# Mutational analysis of a minibinder against an HPt domain-containing protein

Target, an HPt domain-containing protein from Rhodobacterales (possibly a single domain of it): MAPVERPAMNTAQIETLCCDLGPNAAEDVVCRAMEELAQRLCIIQRQASAGPQEDMHKGLKALAAIADQIGLCTLSRVAHDVMTCIEYGDRVAEAATLARLTRTGERSLTELWDISAFSL

Starting design, a 72-residue minibinder: MRERKREILERLKKVLEEFEEEIEEFRELIEEARRRGDDPGAEEYIRQADGLMAQYQVLERIYNDLAKRFYQ

Modelled complex:
Amino acid sequence: MAPVERPAMNTAQIETLCCDLGPNAAEDVVCRAMEELAQRLCIIQRQASAGPQEDMHKGLKALAAIADQIGLCTLSRVAHDVMTCIEYGDRVAEAATLARLTRTGERSLTELWDISAFSL
Amino acid sequence: MRERKREILERLKKVLEEFEEEIEEFRELIEEARRRGDDPGAEEYIRQADGLMAQYQVLERIYNDLAKRFYQ
């Protein structure tokens, strides 16, 4: 409950992937997810300013699913918050929440990048 | 894993280079629209270029952060 103990990532989920798939397959899943998250975070920026809102919503849904798969719980929640803003048509809330998504996404990627769980 | 991280960085850098090329293409489209007096067309190209610049800046920051950690 304390805010200082809310990491961007749930490392227990990564450990579960390693147990379920083996460390090599889990590493591949995480690496593919990192790259896809990076590309989706930046695509969403373009869609927010110039693209169709339907594509943005679909991209956010995909981003949340990938985040959930690898334990990026905070990122997934913020992605859903942006989707809610789109559904309400609240452009001011959407812009503010999108900025939060970007910051959370960048933090999540650097935390995931620094994790050494795959170095066995 | 170090090899996979290097491959990710190489692919992200290639995407950044492609965005740089596309941004330059929009600059040309904007200039041409202005020369022919197509202000609505120029404004639309400007809106799209701004979106692409925002996309580029996010990916560039991600790439720089990850590359810094990789090559430290």
């Amino acid at each position: 409950m304390a805010p200082v103990e809310r990491p961007a990532m749930n490392t227990a989920q990564i450990e579960t992937l390693c147990c379920d798939l083996g460390p090599n397959a889990a590493e591949d899943v995480v690496c593919r997810a990192m790259e896809e998250l990076a590309q989706r975070l930046c695509i969403i920026q373009r869609q927010a300013s110039a693209g169709p809102q339907e594509d943005m919503h679909k991209g956010l849904k995909a981003l949340a699913a990938i985040a959930d798969q690898i334990g990026l719980c905070t990122l997934s929640r913020v992605a859903h918050d942006v989707m809610t803003c789109i559904e309400y048509g609240d452009r001011v809330a959407e812009a503010a929440t999108l900025a939060r998504l970007t910051r959370t996404g960048e933090r999540s990627l650097t935390e995931l990048w620094d994790i050494s769980a795959f170095s066995l | 894993m170090r090899e996979r991280k290097r491959e990710i960085l190489e692919r992200l850098k290639k995407v950044l280079e492609e965005f740089e090329e596309e941004i330059e293409e929009f600059r040309e489209l904007i200039e041409e629209a202005r020369r022919r007096g197509d202000d609505p067309g120029a404004e639309e190209y400007i809106r799209q270029a701004d979106g692409l610049m925002a996309q580029y800046q996010v990916l560039e920051r991600i790439y720089n952060d990850l590359a810094k950690r990789f090559y430290q």

The site was largely helical. It combined nonpolar target residues, including Cys31, Ala38, Cys42 and Trp113, with charged ones, including Glu27, Asp28, Glu35, Arg46, Glu106 and Asp114. The binder met this surface with its N-terminus and both helices. All structures and outcomes below were predicted computationally, and none was verified by experiment.

Each mutant was built from and compared with the template, the best design at that point. Mutations always refer to the binder.

## Met1Arg

Met1Arg made the modelled interface deteriorate sharply. The N-terminal methionine had rested against target Glu27, Cys31 and Phe118, whereas arginine made only a backbone hydrogen bond with Glu27. Binder Leu66 also lost its backbone hydrogen bond with target Trp113. A charged side chain apparently could not replace the nonpolar contact, even near a glutamate.

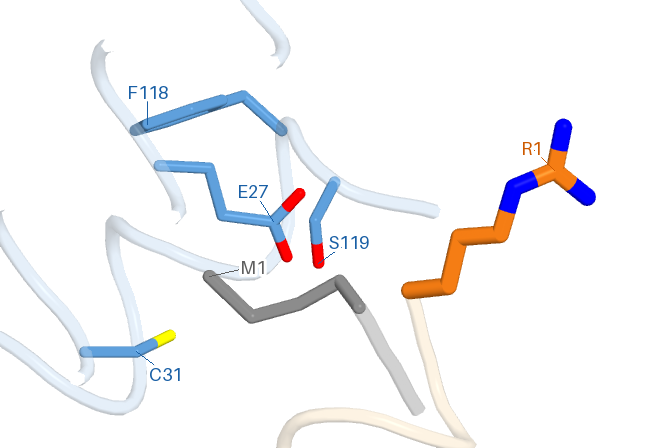
Met1Arg beside target Glu27, Cys31, Phe118 and Ser119, with the old side chain gray, the new one orange and target residues blue. Throughout, dashed lines are the polar contacts of just the one model drawn; only those that persist from model to model count as bonds in the text.

## Arg4Lys

The calculation favored Arg4Lys. In helix 1, arginine had formed a salt bridge with target Glu27 and lain against Asp28 and Cys31. Lysine paired with both Glu27 and Asp28 while still touching Cys31, suggesting that its compact charged group fitted the adjacent carboxylates better. This mutant became the template.

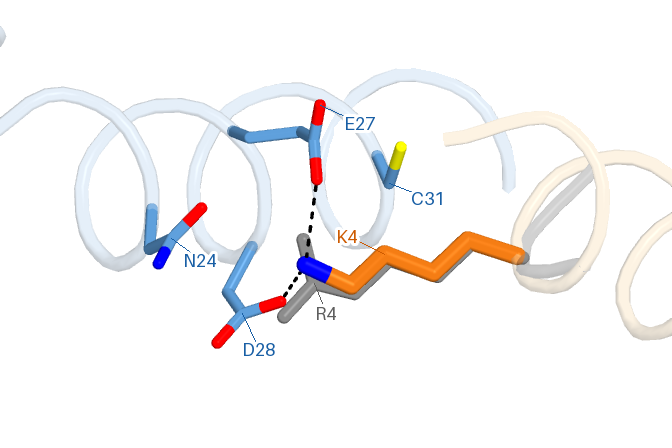
Arg4Lys with target Asn24, Glu27, Asp28 and Cys31.

## Met1Phe, Glu22Tyr and Gly51Asp

Together, Met1Phe, Glu22Tyr and Gly51Asp were expected to reduce affinity. Phe1 extended the N-terminal contacts to target Met34, Ile115 and Phe118, and Asp51 hydrogen-bonded to Ser49. However, Tyr22 gave up the glutamate's salt bridge with target Arg46, and binder Leu52 also left that arginine. These losses may have outweighed the gains, although no mutation was tested separately.

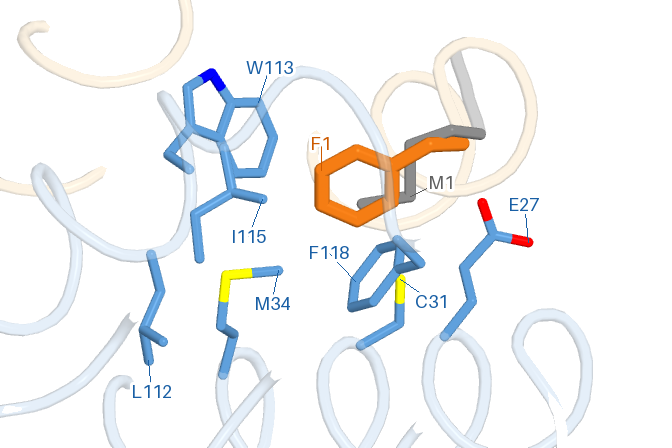
Met1Phe among target Glu27, Cys31, Met34, Leu112, Trp113, Ile115 and Phe118.

## Gln55Arg

Gln55Arg was strongly disfavored by the calculation. From helix 2, glutamine had contacted target Cys42, Ile43 and Arg46 and hydrogen-bonded to the last. Arginine instead engaged Gln45 and Ser49, possibly because Arg46 repelled it. Contacts shifted elsewhere too, and binder Lys4 lost its salt bridge with target Glu27.

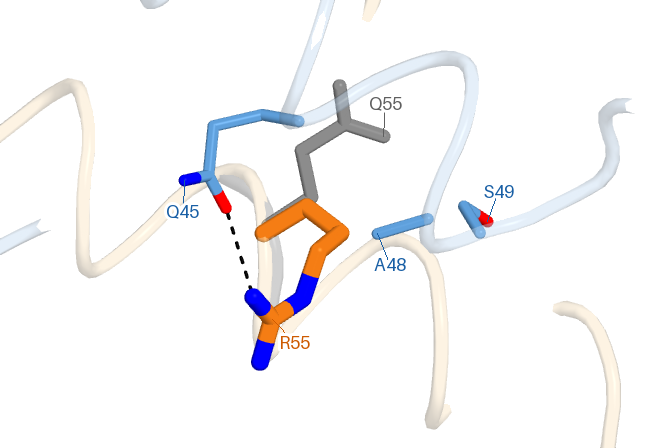
Gln55Arg near target Gln45, Ala48 and Ser49, with the old binder superimposed on the new pose.

## Lys5Leu and Ala54Ile

With Lys5Leu and Ala54Ile, the modelled interface improved. Lys5 had touched target Trp113 and hydrogen-bonded to its backbone; leucine lay across Trp113, Ser116 and Ala117. In helix 2, Ile54 settled against target Gln45, which alanine had only grazed. The larger nonpolar surface plausibly compensated for the lost hydrogen bond and for the loss of the salt bridge between binder Glu22 and target Arg46. Both mutations were carried forward.

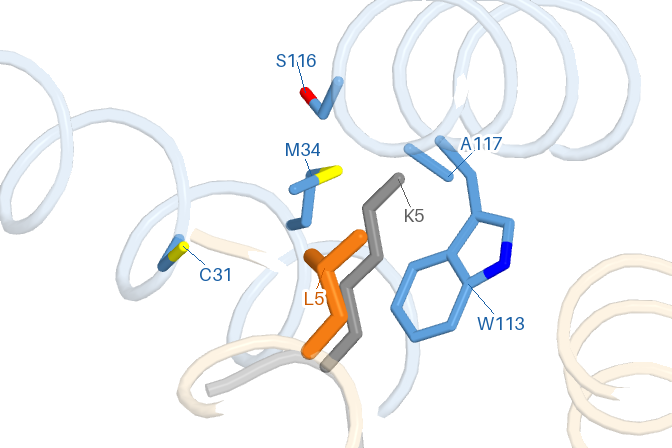
Lys5Leu with target Cys31, Met34, Trp113, Ser116 and Ala117.

## Leu5Gly and Ile54Leu

Predicted affinity fell with Leu5Gly and Ile54Leu. Glycine had no side chain to cover target Trp113, Ser116 and Ala117, and it also tends to destabilize helices. Leu54, branched differently from isoleucine, scarcely reached target Gln45. Both positions thus lost contact, and either could have been responsible.

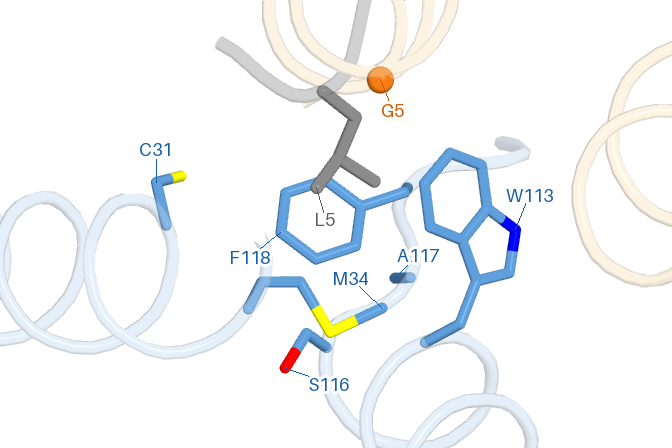
Leu5Gly with target Cys31, Met34, Trp113, Ser116, Ala117 and Phe118.

## Arg47Lys

Arg47Lys left the modelled interface essentially unchanged. The helix 2 arginine had no stable contact with the target, and lysine merely brushed Ala50. The exchange preserved charge at a peripheral position, and the template kept Arg47.

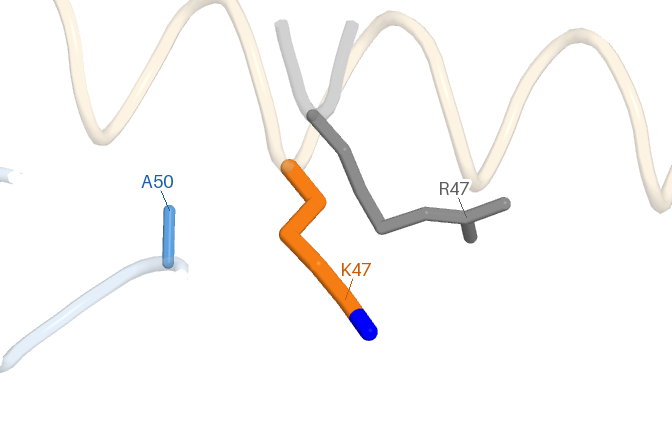
Arg47Lys near target Ala50.

## Gln48Trp, Gln55Phe and Phe70Tyr

The combination of Gln48Trp, Gln55Phe and Phe70Tyr was expected to reduce affinity substantially. The binder adopted a different pose. Phe55 abandoned target Ile43 and Arg46 for a patch including Leu41, Thr102 and Leu109, while Trp48 hydrogen-bonded to Ser49. Tyr70 lost the contact that phenylalanine had made with target Trp113. The added aromatic bulk may have been incompatible with the original arrangement, but the cause could not be traced to one mutation.

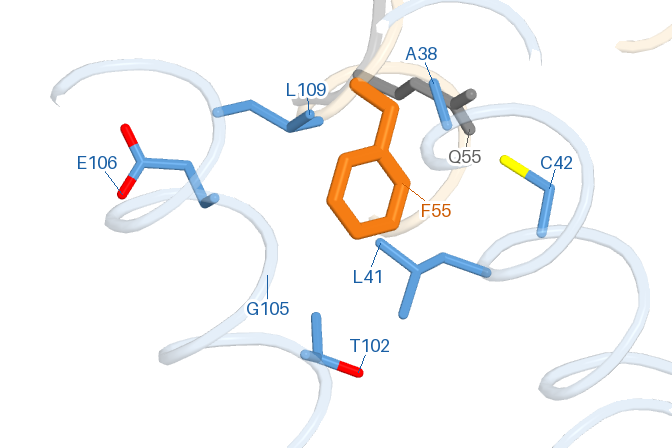
Gln55Phe with target Ala38, Leu41, Cys42, Thr102, Gly105, Glu106 and Leu109, with the old binder superimposed on the new pose.

## Leu9Gln and Arg61Glu

The modelled interface deteriorated markedly with Leu9Gln and Arg61Glu. Polar Gln9 lost the leucine's contact with target Trp113, and binder Ile8 also drew away from the tryptophan. In helix 2, Glu61 replaced a salt bridge to target Glu106 with an apposition of like charges. Lost nonpolar contact and electrostatic repulsion were both plausible causes.

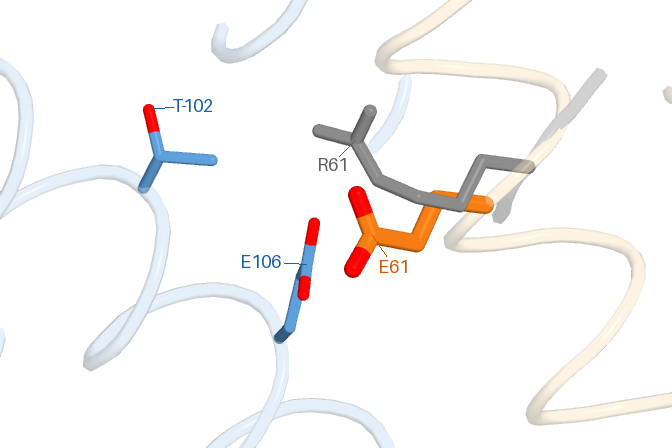
Arg61Glu beside target Thr102 and Glu106.

## Leu5Arg

Leu5Arg was disfavored by the calculation. Arginine still touched target Trp113 but, like the original lysine, lacked leucine's contacts with Ser116 and Ala117. This single mutation supported a role for leucine itself, probably because a branched nonpolar side chain covered the patch better than a long, charged one.

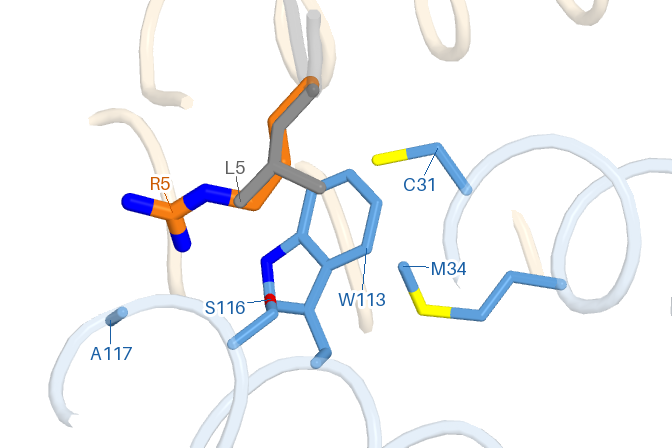
Leu5Arg with target Cys31, Met34, Trp113, Ser116 and Ala117.

## Ile8Val, Val15Ser and Asp65Asn

Ile8Val, Val15Ser and Asp65Asn were jointly expected to enhance affinity. Val8 retained the contacts with target Cys31, Glu35 and Trp113. Ser15 hydrogen-bonded to target Gln39, where valine had made no lasting contact, and Asn65 hydrogen-bonded to Thr110, which aspartate had hardly reached. Asparagine also removed a negative charge from a position that had been close to target Glu106 in the starting design. The polar changes offered a likely explanation, though neither was isolated. All three mutations entered the template.

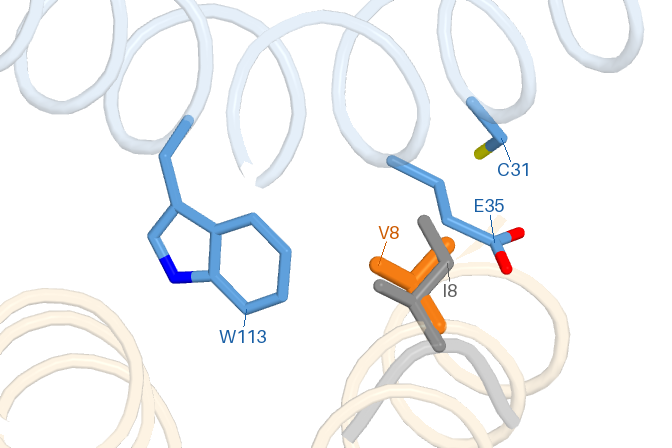
Ile8Val with target Cys31, Glu35 and Trp113.

## Leu59Ile and Leu66Arg

The calculation strongly disfavored Leu59Ile with Leu66Arg. Ile59 kept the contacts with target Ala38 and Cys42. Arg66 stayed against Leu109 and Trp113 and gained a hydrogen bond to Thr110, but the backbone hydrogen bond with Trp113 disappeared. Binder Leu5, Gln55 and Ile62 each lost some contact as well. Placing a charge among nonpolar residues may have been costly, although an effect of the β-branched Ile59 could not be excluded.

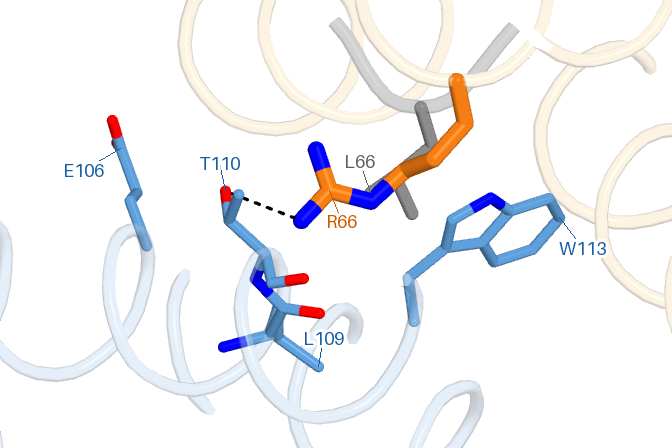
Leu66Arg with target Glu106, Leu109, Thr110 and Trp113.

## Gln55Arg on the updated template

In this background, Gln55Arg was expected to reduce affinity. Arginine now remained against target Cys42, Ile43 and Arg46, but the hydrogen bond to Arg46 was lost, as was binder Leu52's contact with that residue. The penalty was smaller than before, yet both results were consistent with Arg46 preferring a hydrogen-bond acceptor to another positive charge.

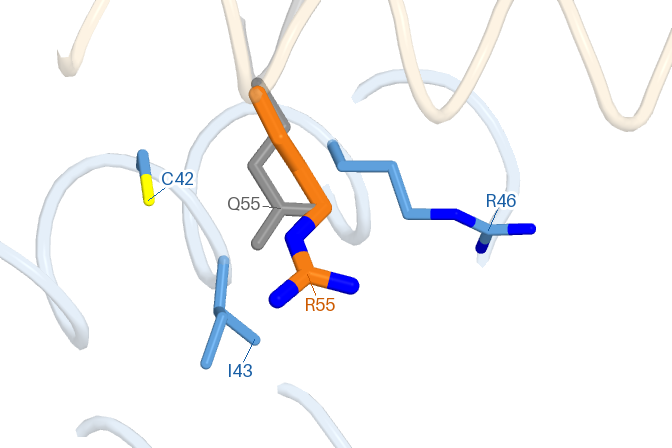
Gln55Arg beside target Cys42, Ile43 and Arg46.

## Leu9Val and Arg47Gly

Leu9Val and Arg47Gly caused the modelled interface to deteriorate. Val9 still touched target Trp113, and position 47 had no persistent target contact before or after. Elsewhere, binder Val8 lost target Glu35 and Trp113, and Asn65 lost its hydrogen bond to Thr110. The shorter valine or the more flexible glycine may have altered how the helices sat, but contacts at the mutated positions did not explain the result.

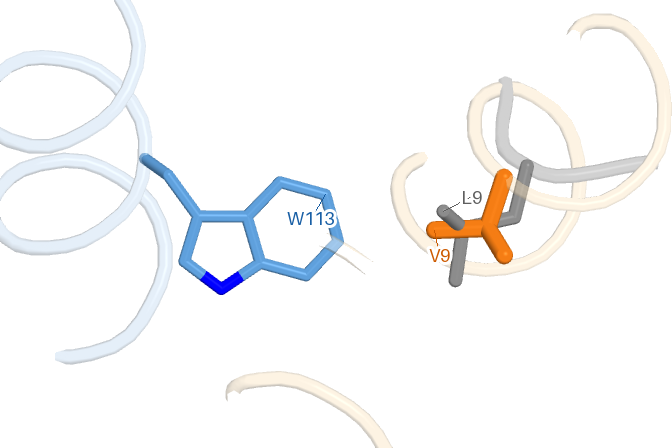
Leu9Val beside target Trp113.

## Val8Ile, Ile54Ala and Gln55Glu

Val8Ile, Ile54Ala and Gln55Glu had no appreciable net effect on predicted affinity. Glu55 formed a salt bridge with target Arg46 but no longer touched Ile43. Ala54 largely withdrew from Gln45, Ile8 lacked valine's contact with Glu35, and binder Lys4 lost its hydrogen bonding to target Asn24. The new charge pair may have offset these losses. The template was retained.

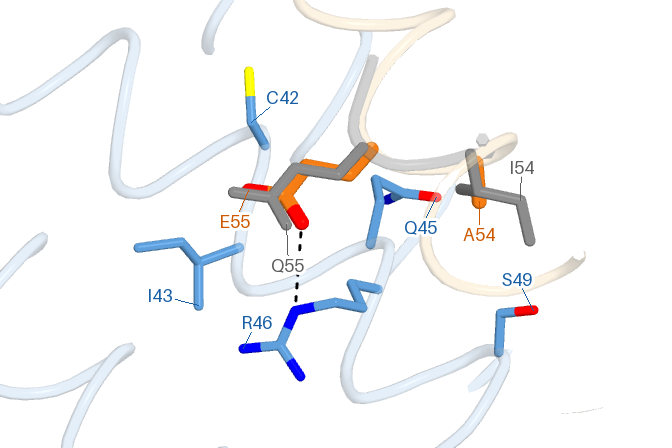
Gln55Glu and Ile54Ala with target Cys42, Ile43, Gln45, Arg46 and Ser49.

## Glu20Lys

The calculation was indifferent to Glu20Lys. Neither side chain at this helix 1 position made a sustained contact with the target, which probably explained why charge reversal was tolerated. The mutation was not adopted.

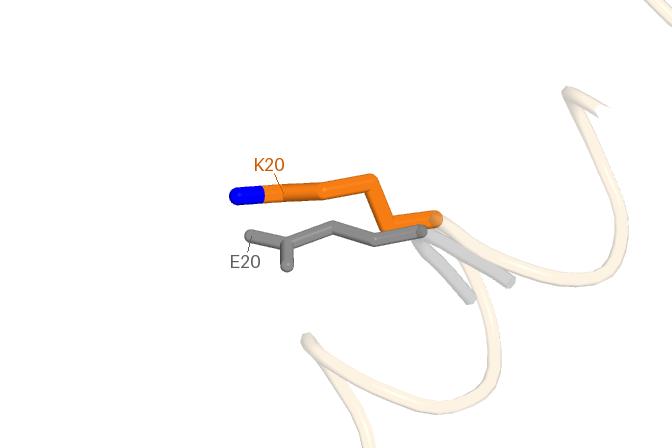
Glu20Lys, with no target residue close enough to be drawn.

## Final design

The best design carried Arg4Lys, Lys5Leu, Ile8Val, Val15Ser, Ala54Ile and Asp65Asn. Its modelled interface was greatly improved over that of the starting design and was predicted with confidence.

Final sequence: MREKLREVLERLKKSLEEFEEEIEEFRELIEEARRRGDDPGAEEYIRQADGLMIQYQVLERIYNNLAKRFYQ

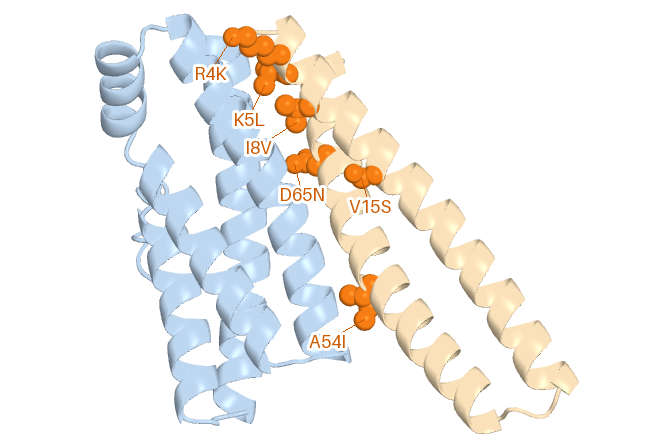
The final complex, with the target pale blue, the binder pale orange and the side chains that differ from the starting design shown as orange spheres.

## What the predictions favored at this site

The predictions favored a nonpolar cluster around target Trp113, supplied by binder Leu5, Val8, Leu9, Leu66 and Phe70. Leucine at position 5 also covered target Ser116 and Ala117, and the neighboring Met1 reached Cys31 and Leu120. Along the middle of the site, binder Leu12, Val58, Leu59 and Ile62 covered the patch formed by target Ala38, Leu41 and Cys42, with Ile54 against Gln45. These latter positions were not tested individually.

Around this core, the favored design matched the target's charges. Lysine was preferred to arginine at binder position 4, facing target Glu27 and Asp28, while binder Arg11, Arg61 and Arg69 paired with target Glu35, Glu106 and Asp114, respectively. Target Arg46 appeared to need a hydrogen-bond acceptor at position 55, either glutamine or possibly glutamate. Neutral polar side chains at positions 15 and 65 provided hydrogen bonds to target Gln39 and Thr110, although they were assessed only in combination.

The clearest choice to avoid, according to the predictions, was arginine at position 1, 5 or 55. Less direct evidence, from combined mutants, argued against glycine at 5, a polar or shorter residue at 9, an aromatic ring at 55, an acid at 61 and a charge at 66. Lysine at the peripheral positions 20 and 47 made little difference to the modelled interface.